Substitutions in a nanobody directed at a Corynebacterium amidase

The starting design is a 123-residue nanobody modelled against an N-acetylmuramoyl-L-alanine amidase from Corynebacterium, possibly a single domain of the enzyme. Every structure here is computed, and every statement about binding comes from a prediction of the interface, with nothing measured. Residues are numbered sequentially along each chain, without an antibody numbering scheme.

Target sequence: MPNAYKTTHTLLTANDDGIAGTRRLLAVHTFEGQDLDAVAMARYQQSLDAAGSYHLVIDRDGASARENDDEYIPWAAMYTGNRAAFHFSLAGRAAMTRDEWLARPAQLETLAQVLAAYSKAYGIPLIRRDAADLARGAWGVCGHADISGAWHESDHTDPGPGFPFDVVIDRAKAILAEALDPNRCTPN

Starting nanobody sequence: QVQLQESGGGLVQAGGSLRLTCALSERIDNLNIVGWFRQPPGKEREFVASLKVRDDRTHYTDSVKGRFTISRDNAENTLYLQMNSLKTEDTAVYYCAALRRPPGGYGGGYSYWGQGTQVTVSS

The nanobody's CDR2 lies along a target loop running from Leu12 to Asp17. Its His59 rests on the start of that loop, while its Lys52 and Arg57 form salt bridges with target Asp16. Binder Ile33 in CDR1 and Leu99 in CDR3 pack against target Leu48 and Trp75, and binder Arg101 pairs with target Asp17. The nanobody's framework meets the largely helical stretch from Gln46 to Asp49, where binder Arg45, Trp113 and the CDR3 residue Ser111 all engage the aspartate. Each candidate is built from, and compared with, the best design so far, called the parent.

The first candidate carries p.His59Leu in CDR2, and predicted binding is improved. The histidine packs against target Leu12, Thr13 and Ala14 and makes a hydrogen bond to the Thr13 backbone. Leucine gives up that bond but touches the same residues. A nonpolar side chain probably suits the leucine and alanine of this patch well enough to outweigh the loss. This candidate becomes the parent.

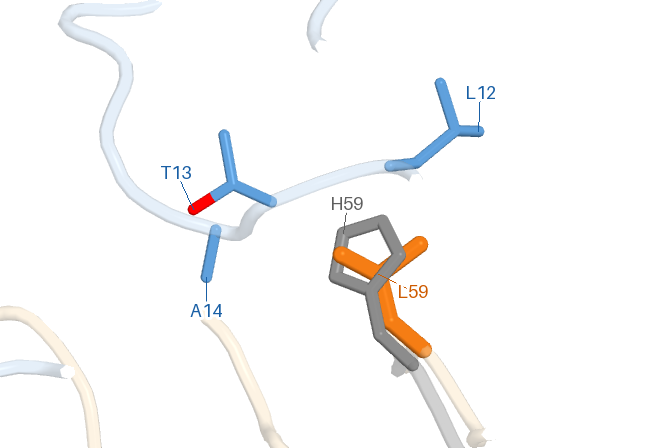
The p.His59Leu site with target Leu12, Thr13 and Ala14, showing the old side chain in gray, the new one in orange and target residues in blue. Dashes in these pictures mark polar contacts in a single prediction; a bond that most other predictions lack is treated as absent in the text.

In CDR3, p.Arg101Phe is computed to be strongly unfavorable. The parent's arginine forms a salt bridge with target Asp17, whereas the phenylalanine variant cannot be placed on the target with confidence. A rigid, uncharged ring is plausibly a poor neighbor for the carboxylate, although there are no reliable new contacts to inspect. Arg101 stays.

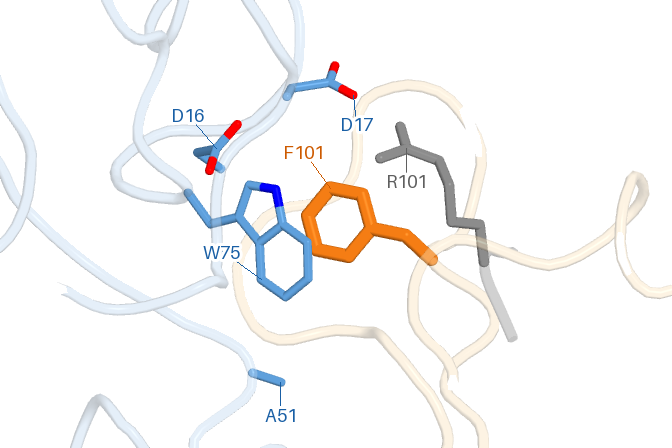
The p.Arg101Phe site with target Asp16, Asp17, Ala51 and Trp75.

Further along CDR3, p.Gly104Trp is predicted to strengthen binding. Neither the glycine nor the tryptophan makes a consistent contact with the target, so the contacts do not explain the gain. Replacing glycine can restrict a loop's flexibility, but that is only a possibility here. Trp104 is carried forward alongside Leu59.

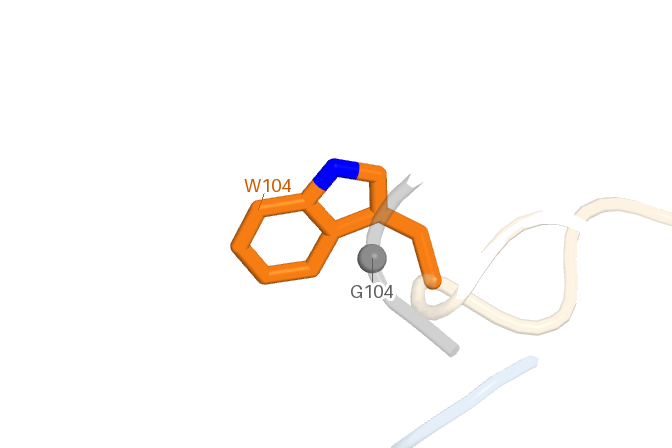
The p.Gly104Trp site, with no target residue near enough to be drawn.

With p.Tyr106Ile and p.Ser111Arg together in CDR3, predicted binding is greatly reduced. In this parent, Tyr106 packs against target Met78, and isoleucine does the same. Ser111 touches target Leu48 and makes a hydrogen bond to Asp49. The arginine lies against both residues but bonds to the Leu48 backbone instead, forming no salt bridge with the aspartate. The lost serine bond may matter, but the two effects cannot be separated, and neither substitution is kept.

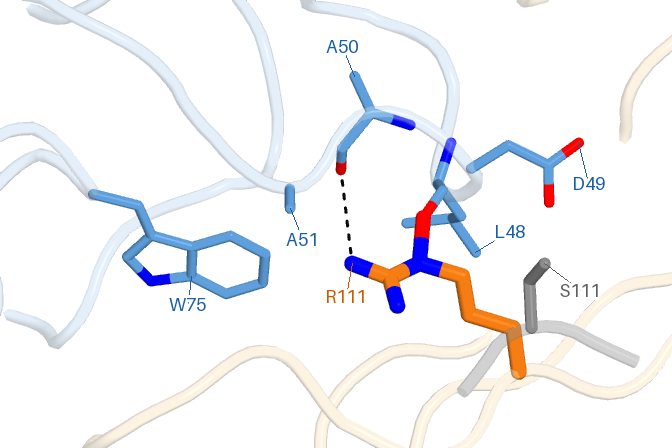
The p.Ser111Arg site with nearby target residues, including Leu48, Asp49 and Trp75.

The next candidate combines p.Ser50Met in CDR2 with p.Ser111Val and is computed to be unfavorable. Ser50 only grazes target Ala14, while methionine packs against both Ala14 and Leu48, and binder Trp104 gains a contact with target Tyr79. Valine at 111 still touches Leu48 but has no hydroxyl to offer Asp49, and binder Trp113 also loses its hydrogen bond to that aspartate. The added packing may not repay the lost polar bonds, or the methionine may itself be a burden. The parent stands.

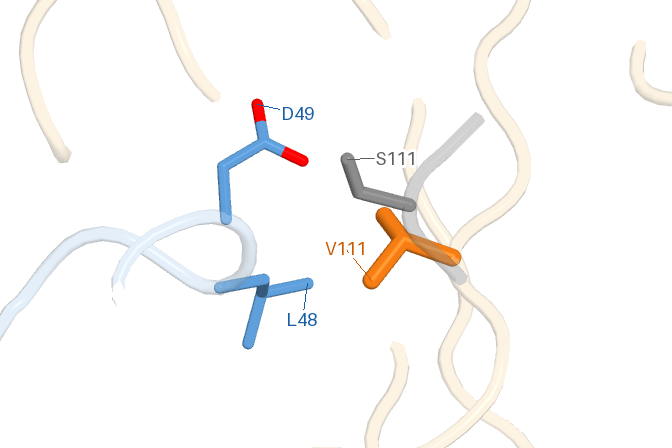
The p.Ser111Val site with target Leu48 and Asp49.

Back in CDR2, p.Leu59Glu is predicted to weaken binding severely. Leucine covers target Leu12, Thr13 and Ala14, but the glutamate variant has no dependable binding pose. A carboxylate would probably have to shed water against this patch without finding a positive partner. Leucine is retained.

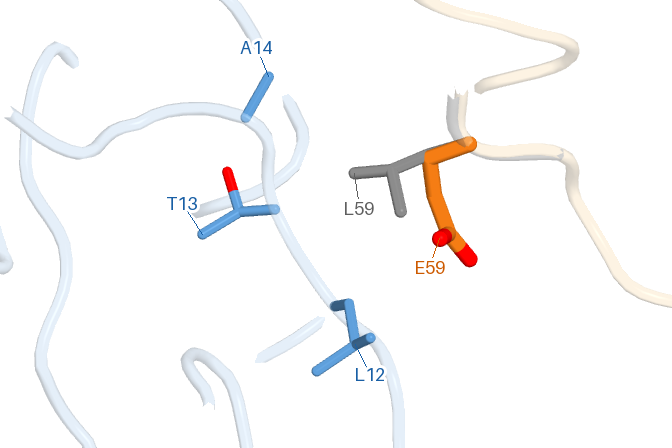
The p.Leu59Glu variant laid onto the parent's pose, with target Leu12, Thr13 and Ala14.

Two CDR2 substitutions, p.Ser50Ala and p.Arg54Asp, are together computed to be favorable. Alanine at 50 just brushes target Ala14, as serine does, and position 54 has no lasting target contact as either arginine or aspartate. Elsewhere, binder Arg101 adds packing against target Asp17. These small differences do not clearly account for the gain, and neither substitution can claim it alone. Both join Leu59 and Trp104 in the new parent.

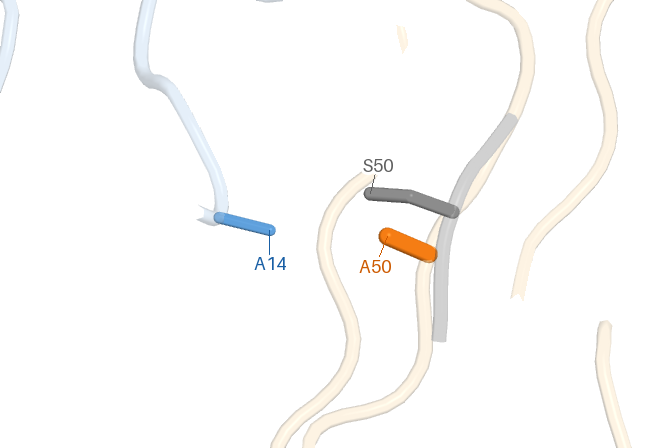
The p.Ser50Ala site with target Ala14.

Predicted binding is sharply reduced by p.Arg57His, also in CDR2. The arginine forms a salt bridge with target Asp16, and both packs against and hydrogen-bonds to target Tyr72. With histidine, no trustworthy pose emerges. Being shorter and mostly uncharged at neutral pH, histidine presumably cannot serve both partners as the long, positive arginine does. The substitution is dropped.

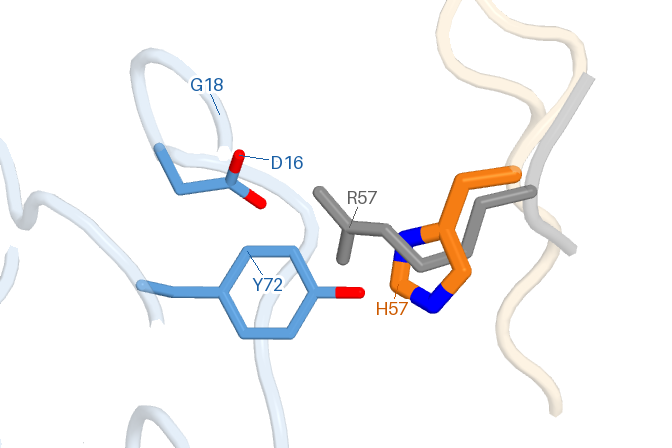
The p.Arg57His site with target Asp16, Gly18 and Tyr72.

The CDR3 pair p.Ala97Met and p.Arg101Lys is predicted to weaken binding. Methionine packs against target Leu48, which the alanine hardly reaches. Lysine holds none of the arginine's contacts, which in this parent are the salt bridge to target Asp17 and packing on Asp17 and Trp75. Binder Arg45 also loses its salt bridge to target Asp49, and binder Ser111 its contact with Leu48. This candidate alone cannot show which substitution is responsible, and the parent is kept.

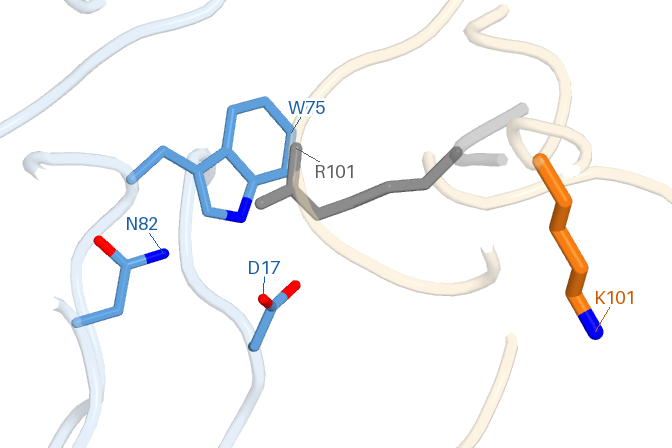
The p.Arg101Lys site in the double variant, with target Asp17, Trp75 and Asn82.

Combining p.Leu59Ile with p.Ala97Lys leaves predicted binding much reduced. Isoleucine keeps only the contact with target Ala14, letting go of Leu12 and Thr13. Lysine, unlike the small alanine, packs against target Leu48, bonds to the Ser47 backbone and forms a salt bridge with Asp49. However, the pose shifts, and binder Arg45 loses its own bridge to Asp49. Binder Ile33 leaves target Trp75, and binder Arg101 no longer packs on target Asp17. The new contacts seem to come at the expense of established ones, though either substitution could drive the shift. Neither is adopted.

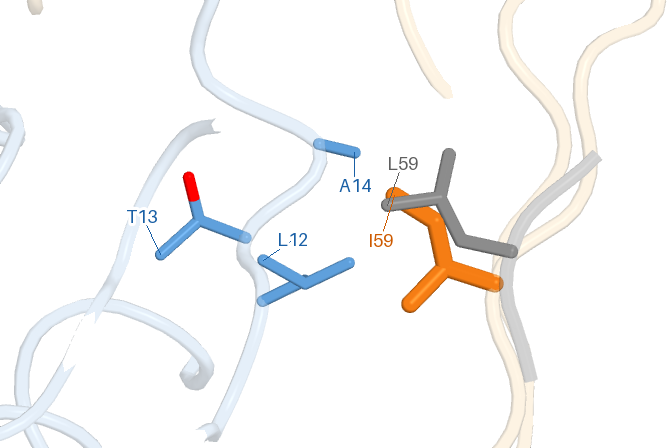
The p.Leu59Ile site with target Leu12, Thr13 and Ala14.

Restoring the starting residue with p.Leu59His is computed to be highly unfavorable. In this background, histidine touches target Thr13 and Ala14 but misses Leu12, and its original backbone hydrogen bond does not return. Binder Ser111 also loses contact with target Leu48. The result agrees with the first candidate and suggests that nonpolar coverage of this patch matters. Leu59 remains.

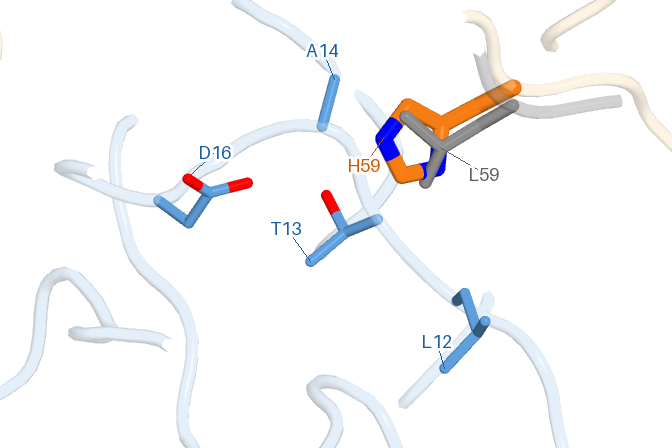
The p.Leu59His site with target Leu12, Thr13, Ala14 and Asp16.

On its own, p.Ser111Lys is predicted to weaken binding. Lysine keeps the contact with target Leu48 and replaces the serine's hydrogen bond to Asp49 with a salt bridge. Meanwhile, binder Arg45 and Trp113 lose their salt bridge and hydrogen bond to that aspartate, and binder Ile33 comes away from Leu48. Asp49 appears to be well supplied with partners already, so a long cation displaces them, whereas a small hydroxyl fits among them. Serine is kept.

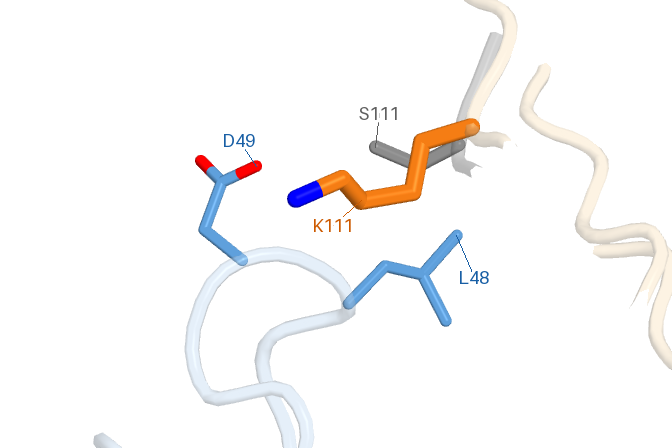
The p.Ser111Lys site with target Leu48 and Asp49.

A candidate with p.Ala50Met and p.Tyr106Trp is computed to be unfavorable. Methionine again extends a marginal contact with target Ala14 into packing on Ala14 and Leu48. Tryptophan keeps the tyrosine's contact with target Met78 and adds Glu153, while binder Ser111 loses its packing on Leu48. Both candidates containing Met50 fall behind their parents, which hints at crowding near Leu48, but each carries a second substitution. The parent is unchanged.

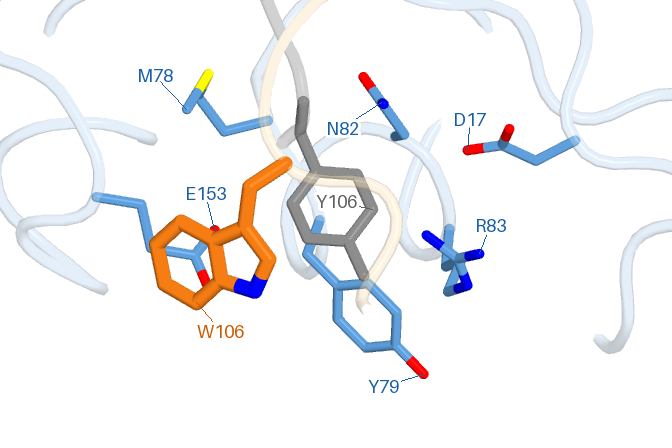
The p.Tyr106Trp site with nearby target residues, including Met78, Tyr79 and Glu153.

With p.Arg101Thr, predicted binding is reduced. The short, neutral threonine has no stable target contact, so the arginine's interactions with Asp17 and Trp75 disappear. Binder Ile33 also loses target Trp75, and binder Ser111 loses target Leu48. Removing a long, positive side chain here may loosen the surrounding interface. Arginine stays in place.

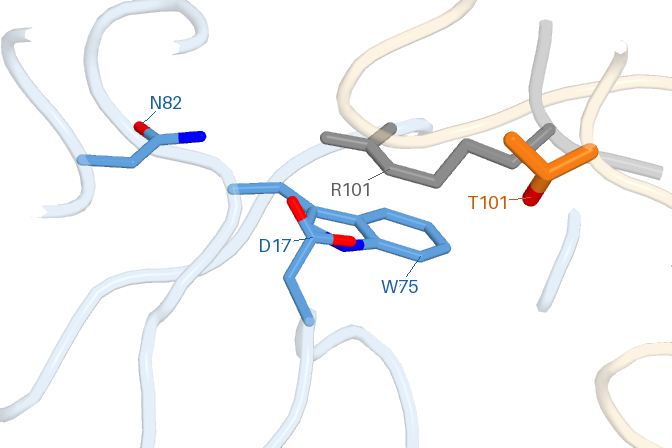
The p.Arg101Thr site with target Asp17, Trp75 and Asn82.

When p.Arg101Lys is made alone, predicted binding is essentially unchanged. Lysine shows no persistent contact with target Asp17 or Trp75, yet the rest of the interface holds. The arginine's specific salt bridge therefore looks dispensable, and a flexible positive side chain near the acidic loop may be enough. This also points to p.Ala97Met, alone or in combination with the lysine, as the liability in the earlier pair. With no clear gain, the parent keeps Arg101.

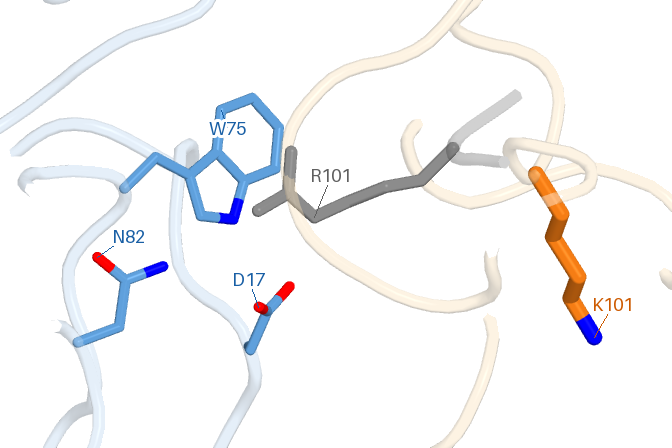
The site of the single substitution p.Arg101Lys, with target Asp17, Trp75 and Asn82.

Together, p.Leu59Ser and p.Arg101Ile are predicted to weaken binding greatly. In the parent, the leucine covers target Leu12 to Ala14 and the arginine engages target Asp17 and Trp75, but the double variant yields no credible pose. Losing both nonpolar bulk at 59 and positive charge at 101 fits the earlier results, though their shares are unknown. The candidate is set aside.

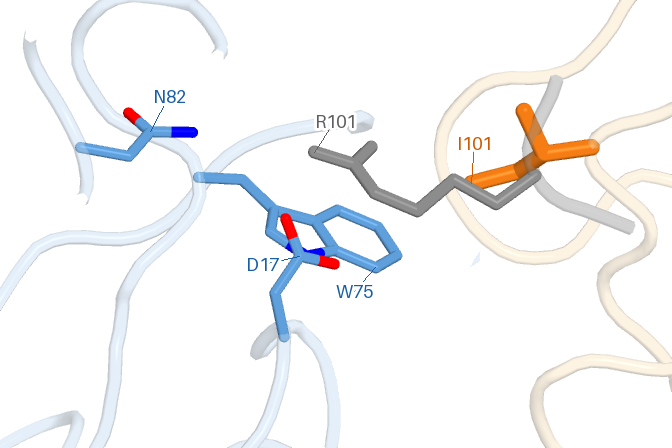
The p.Arg101Ile site, with the variant laid onto the parent's pose, beside target Asp17, Trp75 and Asn82.

The best design overall carries p.Ser50Ala, p.Arg54Asp, p.His59Leu and p.Gly104Trp. Its interface is modelled with confidence, and its predicted binding is greatly improved over the start.

Final nanobody sequence: QVQLQESGGGLVQAGGSLRLTCALSERIDNLNIVGWFRQPPGKEREFVAALKVDDDRTLYTDSVKGRFTISRDNAENTLYLQMNSLKTEDTAVYYCAALRRPPWGYGGGYSYWGQGTQVTVSS

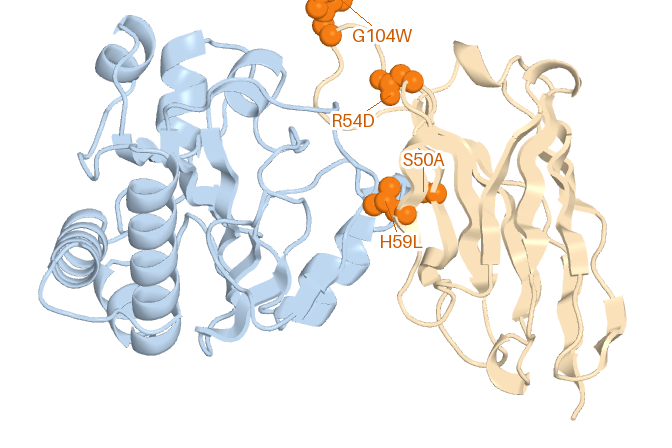
The final complex, with the target in pale blue, the nanobody in pale orange and the side chains that differ from the start as orange spheres.

Against this target, the predictions favor leucine at binder position 59, covering the Leu12 to Ala14 patch, over the polar or charged residues tried. They also favor positive side chains facing the acidic loop: arginine at 57 for target Asp16 and Tyr72, and arginine or lysine at 101 near target Asp17. Around target Asp49, they favor a small serine at 111 that leaves room for binder Arg45 and Trp113. Binder Ile33, Phe37, Phe47 and Leu99 supply nonpolar packing and Lys52 pairs with target Asp16, although none of these is varied. Tyr106 stays on target Met78, and Trp104 and the Ala50 and Asp54 pair are favored for reasons the contacts leave open.

The predictions argue against neutral replacements at 57 and 101, and against long cations at 111. Larger residues at 50 and 97 also look unhelpful, though they appear only in paired substitutions. Around target Leu48 and Asp49, added contacts repeatedly coincide with the loss of existing ones, so the predictions favor preserving that network over reaching further into it.